Changes to a minibinder against an SKP1-like protein

The starting design is a helical minibinder of 74 residues: RRRRYDELLFRLRRGSPEAEALFIVLVRYYKDRAERFDRERARREFRELLRELGFLFKAPAEELEEAFYELLFQ

Its target is a eukaryotic SKP1-like protein: MATKVKLMSSDAQMFEVDEDVAFQSQTVKNLVEDAGTEDAIPLPNVSGRILAKVIEYSKYHVEAEKKGADDKPTKTEDDVKRWDDEFVKVDQATLFDLILAANYLNIKGLLDLTCQTVAQMIKGKTPEEIRKTFNIKNDFTPEEEEEVRRENQWAFD

The predicted pose of the binder on its target:
Amino acid sequence: MATKVKLMSSDAQMFEVDEDVAFQSQTVKNLVEDAGTEDAIPLPNVSGRILAKVIEYSKYHVEAEKKGADDKPTKTEDDVKRWDDEFVKVDQATLFDLILAANYLNIKGLLDLTCQTVAQMIKGKTPEEIRKTFNIKNDFTPEEEEEVRRENQWAFD
Amino acid sequence: RRRRYDELLFRLRRGSPEAEALFIVLVRYYKDRAERFDRERARREFRELLRELGFLFKAPAEELEEAFYELLFQ
């Protein structure tokens, strides 16, 4: 009988998943080992929309690692790569939210996948092009900007 | 466990979640390059990038680099 783990998102959505799926996250694994599975584990840094996608990733990868009747993985490396490539065809805001969630939840495969996806988007770009591509806001006051500028100019090498 | 890095991430989120995510990406990218290819070149390239992007992260480049070095040696 498979043990279920209950996860609660930052906006109070509840998800119930098999233990092996939940344990793709080292953070969740540690929490379950400390507190058991009777109560839901709150994940205050992950919205329900993002948690649903994290669970989708984790379910696929648990299944991909299972062995078939001949003791071979049920998914080939090419199958996994194609699935992963499709999984990250999301808008930039979602991709960044997945990076933050994977980092918080310590899901190495998801963090590697999402970070590599963003890294390809920034390859060969200037800092100004990166800022424009990702719409990063600068909300420094003029005084804060001057202070940071002086400190960075003072640093050698 | 990664105190300096975790404190920096918290501060970057104050500026924008996009800046925090981008910093995570850059640290992991250069850590991977340092481990698989050429550690000294990866460190030089990351330092140069940090000098150009420190303004975006609302932090001195030295502080950003120190957080990276903390992770590199774990």

The binder's second helix lies along a largely hydrophobic surface, with Ala21 against target Phe96 and Leu100, and Val25 against target Cys115, Val118 and Ala119. The third helix rests on target Pro127, and the loop after it reaches target Asp139 and Phe140. Every structure here, like every gain, loss or neutral effect, is computed rather than measured.

1. Ile24Ser replaces a second-helix residue that sits against target Ile99 and Asn103. The takeaway is that predicted binding deteriorates, so Ile24 stays. The candidate cannot be placed reliably on the target, but a small polar serine probably fails to cover the surface that isoleucine buries.

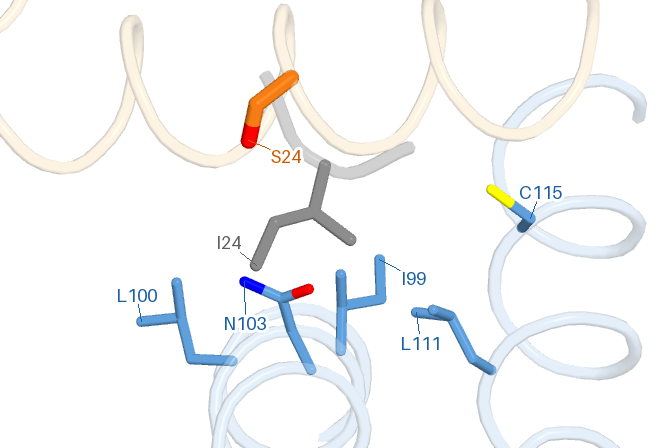
Ile24Ser, with the old side chain in gray, the new one in orange, and target residues including Ile99, Leu100 and Asn103 in blue. Each close-up shows one of several predicted models, with close polar atoms joined by dashes; some don't hold up in repeat predictions, and the text doesn't count them.

2. The change is Arg28Asn, where the arginine touches target Leu111 and forms a salt bridge with Asp112, close to the positive Lys108. The predicted outcome for binding is a large improvement, and this becomes the working design. Asn28 fits against target Leu111 and Cys115, and binder Leu22 gains contact with target Ile136. A shorter, neutral side chain may fit better and avoid repulsion from Lys108, outweighing the lost salt bridge.

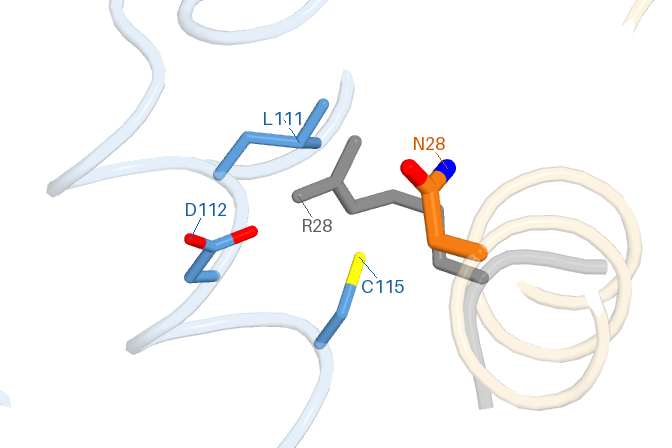
Arg28Asn beside target Leu111, Asp112 and Cys115.

3. Glu52Val alters a third-helix residue that only grazes target Pro127. When it enters the working design, predicted binding declines sharply, and Glu52 is kept. No dependable bound arrangement emerges, and the faint original contact does not explain the loss. Valine's poor fit to helices or the removal of a charge could contribute.

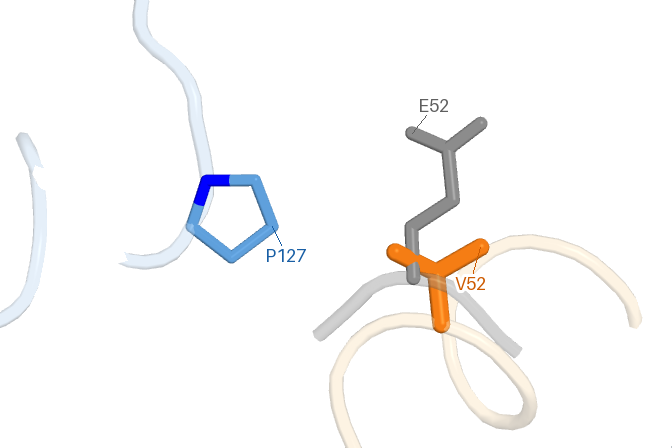
Glu52Val, laid onto the earlier design's pose, near target Pro127.

4. Leu56Tyr puts an aromatic ring where the third-helix leucine leans on target Arg131. Here modelled binding deteriorates, so the change is dropped. The tyrosine hydrogen-bonds to target Glu128 and Arg131 and touches Ile136, and new contacts appear elsewhere, including binder Arg51 with target Phe156. These gains do not account for the result, though accommodating the larger ring may carry a cost.

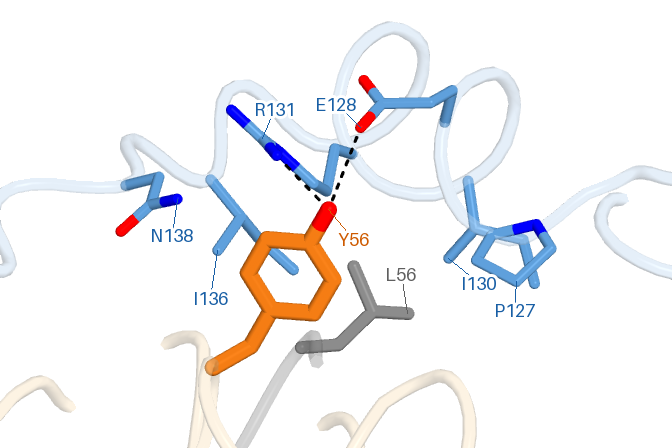
Leu56Tyr among target Glu128, Arg131 and Ile136.

5. Glu18Gly removes a second-helix side chain that rests on target Phe96. The computed outcome for binding is an improvement, and the change is carried forward. The binder shifts, leaving Gly18 in light contact with target Phe134 and Ile136. Binder Ala21 trades target Phe96 and Leu100 for Phe134, binder Tyr5 meets target Asn103, and binder Ala19 takes over from Leu22 against target Ile136. Losing the side chain seems to let the helix settle differently.

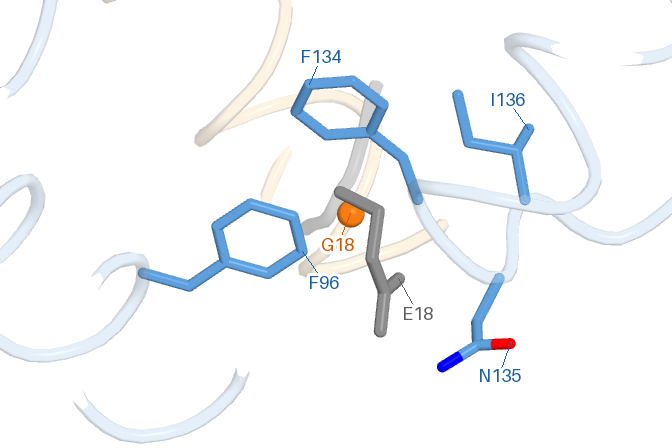
Glu18Gly with target Phe96, Phe134 and Ile136.

6. Arg51Met changes a third-helix residue with no consistent target contact in the working design. When it is introduced, predicted binding holds steady, and Arg51 remains. The methionine reaches target Phe156, a reasonable hydrophobic pairing that apparently adds little.

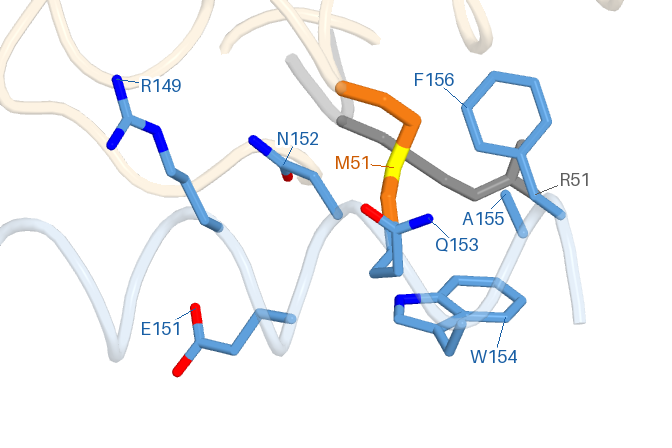
Arg51Met near target Asn152, Trp154 and Phe156.

7. Ser16Val replaces a loop serine that brushes target Asn135, Ile136 and Lys137. The upshot is weaker predicted binding, so serine stays. Valine sits against target Ile136, but binder Ala19 loses its contact there, and binder Ala21 moves from target Phe134 back to Phe96. The branched, nonpolar side chain may partly undo the seating gained with Gly18.

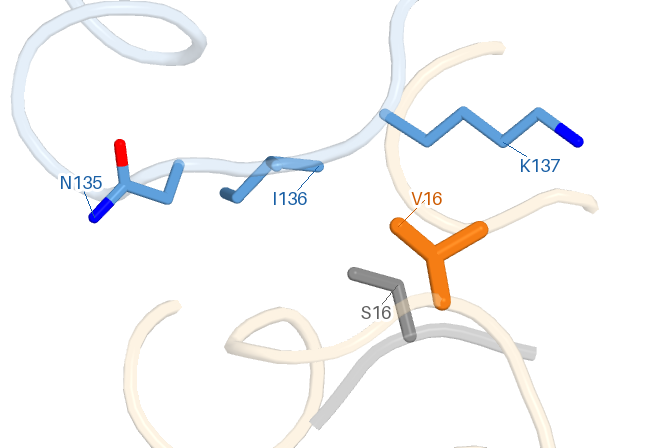
Ser16Val beside target Asn135, Ile136 and Lys137.

8. Leu9His is made in the first helix, where leucine only just reaches target Asn103. The modelled outcome for binding is a large decline, and the candidate is set aside. Histidine makes a similarly faint contact, while binder Tyr5 loses its packing against Asn103. Leu9 may help position the first helix in a way that the more polar histidine cannot.

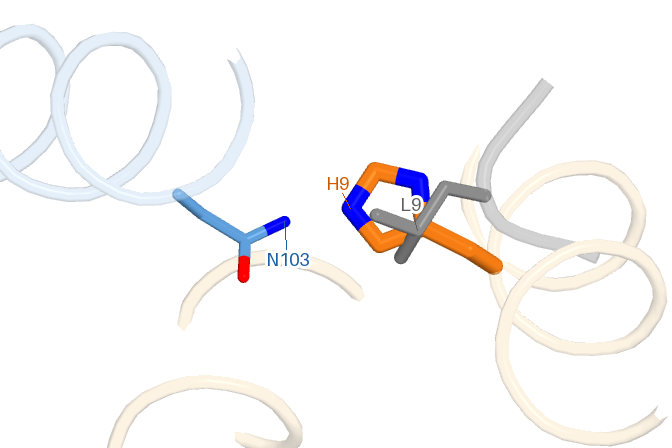
Leu9His near target Asn103.

9. Asn28Arg restores the original residue where asparagine lies against target Leu111 and Cys115. When arginine returns, predicted binding falls steeply, so Asn28 is retained. Arginine keeps both contacts and regains the salt bridge to target Asp112, but again approaches Lys108. Binder Tyr5 and Tyr29 lose their packing against target Asn103 and Ala119, respectively. A long, positive side chain appears to suit this site poorly in either pose.

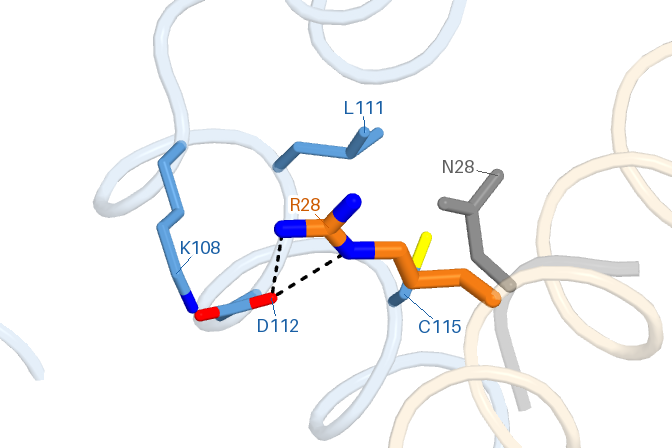
Asn28Arg among target Lys108, Leu111, Asp112 and Cys115.

10. Ser16Asn revisits the serine at the edge of target Asn135, Ile136 and Lys137. The takeaway is that computed binding holds steady, and the working design keeps Ser16. Asparagine hydrogen-bonds to the backbone of target Asn135 and contacts Ile136, which binder Leu56 now also touches. Set beside the valine result, this suggests that the loop tolerates a small polar residue, with no clear benefit from the added bond.

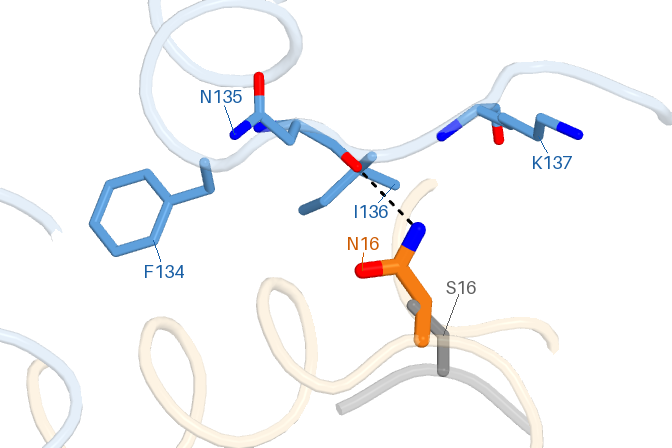
Ser16Asn with target Phe134, Asn135, Ile136 and Lys137.

11. The change Tyr5Gln removes a first-helix tyrosine that both lies against target Asn103 and hydrogen-bonds to it. The predicted outcome is much weaker binding, and Tyr5 stays. The candidate's placement is too uncertain to assign contacts. Glutamine can also form hydrogen bonds, so the ring's reach and broad surface are probably what it lacks.

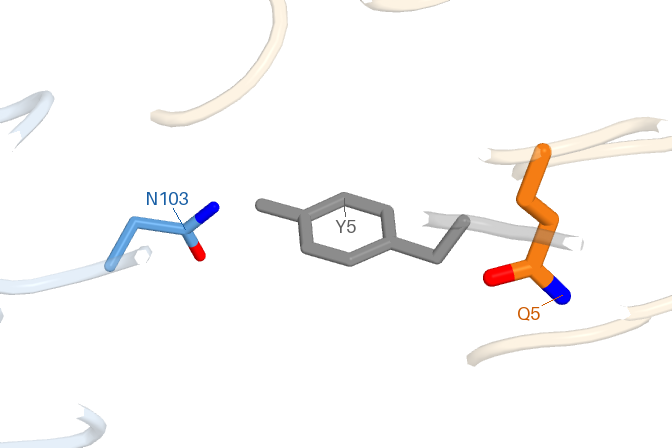
Tyr5Gln beside target Asn103.

12. Gly18Gln adds a side chain where glycine skims target Phe134 and Ile136. When it is introduced, modelled binding declines, and Gly18 is kept. Gln18 and binder Ala21 both settle on target Phe96, while binder Ala19, Ala21 and Leu22 lose target Ile136, Phe134 and Ile130, respectively. Since glutamine and glutamate both fare worse than glycine, bulk is a likelier cause than charge.

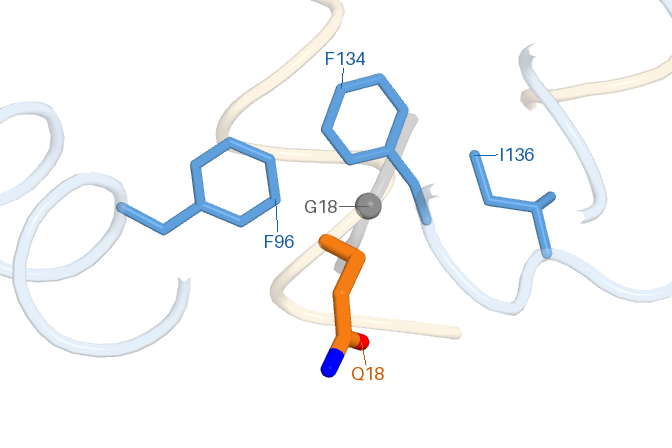
Gly18Gln with target Phe96, Phe134 and Ile136.

13. Tyr30Leu alters a second-helix residue that has no lasting contact with the target. Here predicted binding deteriorates, so the change is dropped. Leucine finds no steady partner either, but binder Asn28 loses target Cys115 and binder Tyr29 loses target Ala119. The effect looks indirect, perhaps through the way Tyr30 supports the binder's fold.

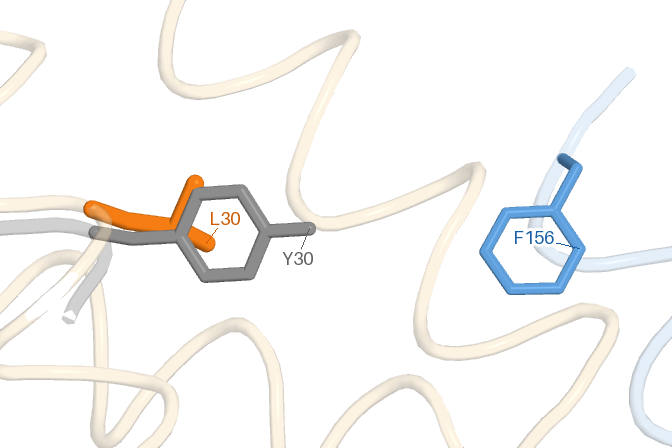
Tyr30Leu shown with target Phe156.

14. Lys58Met replaces a loop lysine that forms a salt bridge with target Asp139 and touches Phe140. The computed outcome for binding is a decline, and Lys58 remains. Methionine lies against target Phe140 and Val148, while binder Ala19 loses target Ile136. The added hydrophobic contact apparently does not repay the loss of the charge pair.

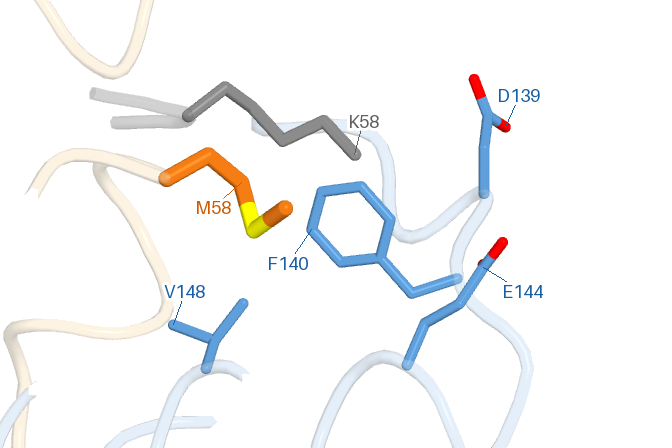
Lys58Met among target Asp139, Phe140 and Val148.

15. Asp32Ala removes a negative charge from the second helix, close to the likewise negative target Asp112. When it enters the working design, predicted binding is about the same, so it is not adopted. Alanine has no consistent target contact. Any repulsion it relieves is presumably mild or offset by something aspartate contributes.

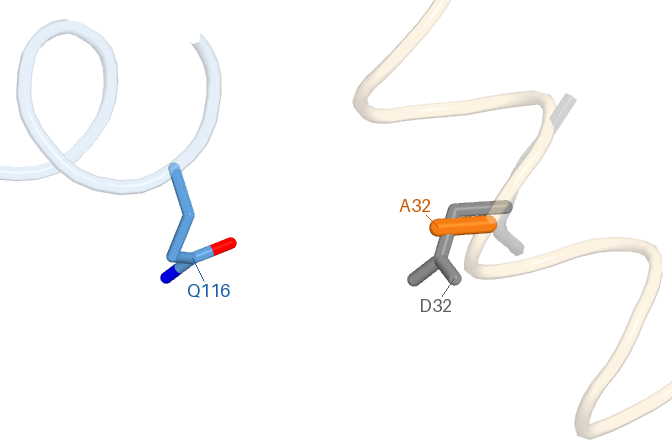
Asp32Ala near target Gln116.

16. Asp32Ile puts a larger hydrophobic residue in place of the same aspartate near target Asp112. The takeaway is that modelled binding holds steady, and Asp32 stays. Isoleucine rests against Asp112 without evident benefit. With such different side chains faring alike, this position seems permissive.

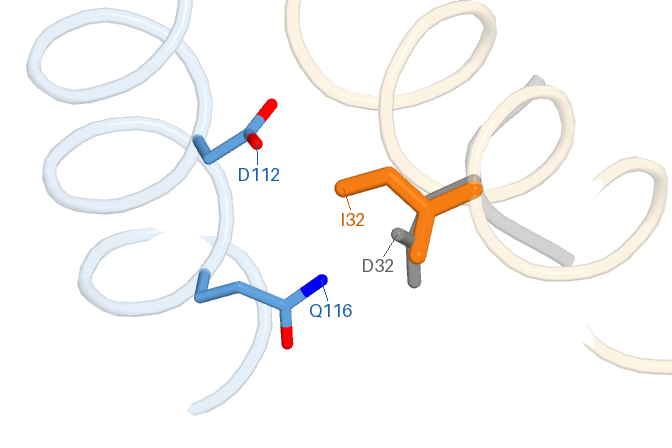
Asp32Ile beside target Asp112 and Gln116.

17. The change Ala21Ile enlarges a second-helix residue that touches target Phe134. The predicted outcome for binding is a large improvement, and this becomes the working design. Isoleucine keeps Phe134 and also reaches target Phe96 and Leu100, the contacts alanine gave up when the binder shifted. It likely fills a hydrophobic hollow that alanine is too small to span.

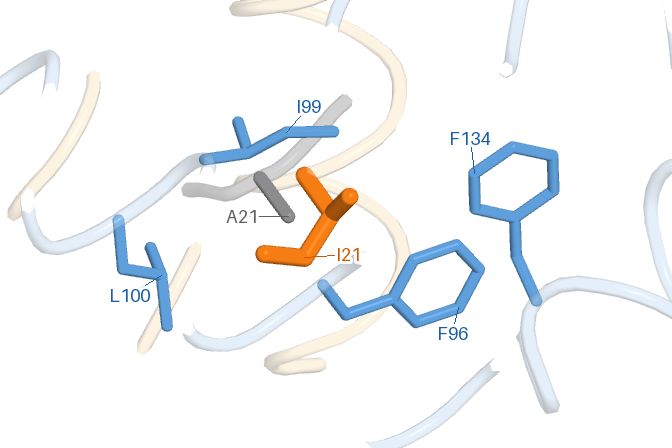
Ala21Ile among target Phe96, Ile99, Leu100 and Phe134.

The best design overall carries Glu18Gly, Ala21Ile and Arg28Asn. It is predicted to bind far better than the starting design, and its interface is modelled with confidence. Its sequence is: RRRRYDELLFRLRRGSPGAEILFIVLVNYYKDRAERFDRERARREFRELLRELGFLFKAPAEELEEAFYELLFQ

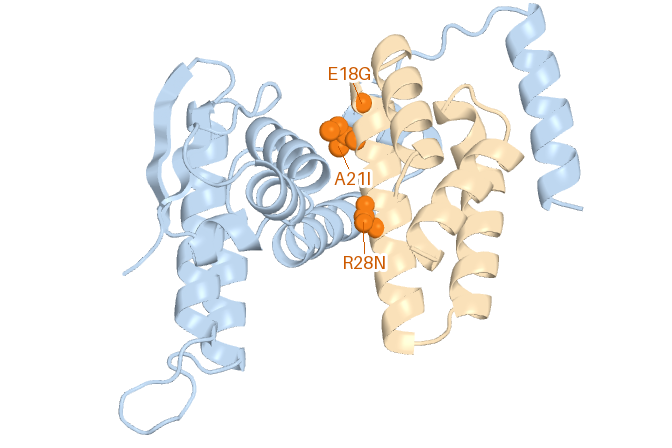
The final complex, with the target in pale blue, the binder in pale orange and the side chains that differ from the start as orange spheres.

Against this target, the predictions favor a binder whose second helix presents a closely fitting hydrophobic face. Binder Ile21 spans target Phe96, Leu100 and Phe134, and binder Ile24 covers target Ile99 and Asn103. Binder Leu22, Val25 and Tyr29 extend this face, although no candidate tests them. Beside it, smaller residues are preferred: glycine at position 18, and neutral asparagine at position 28 against target Leu111 and Cys115.

Around that core, the predictions favor an aromatic Tyr5 at target Asn103, a positive Lys58 at target Asp139, leucine over tyrosine at position 56, and a small polar residue at position 16. Binder Leu9, Tyr30 and Glu52 are worth keeping despite little direct contact, while positions 32 and 51 tolerate the changes tried. The changes to avoid are a long side chain at 18, arginine at 28, valine at 16 and a small polar residue at 24. An added hydrogen bond or salt bridge is not enough to improve predicted binding, and is best judged together with how the whole binder sits.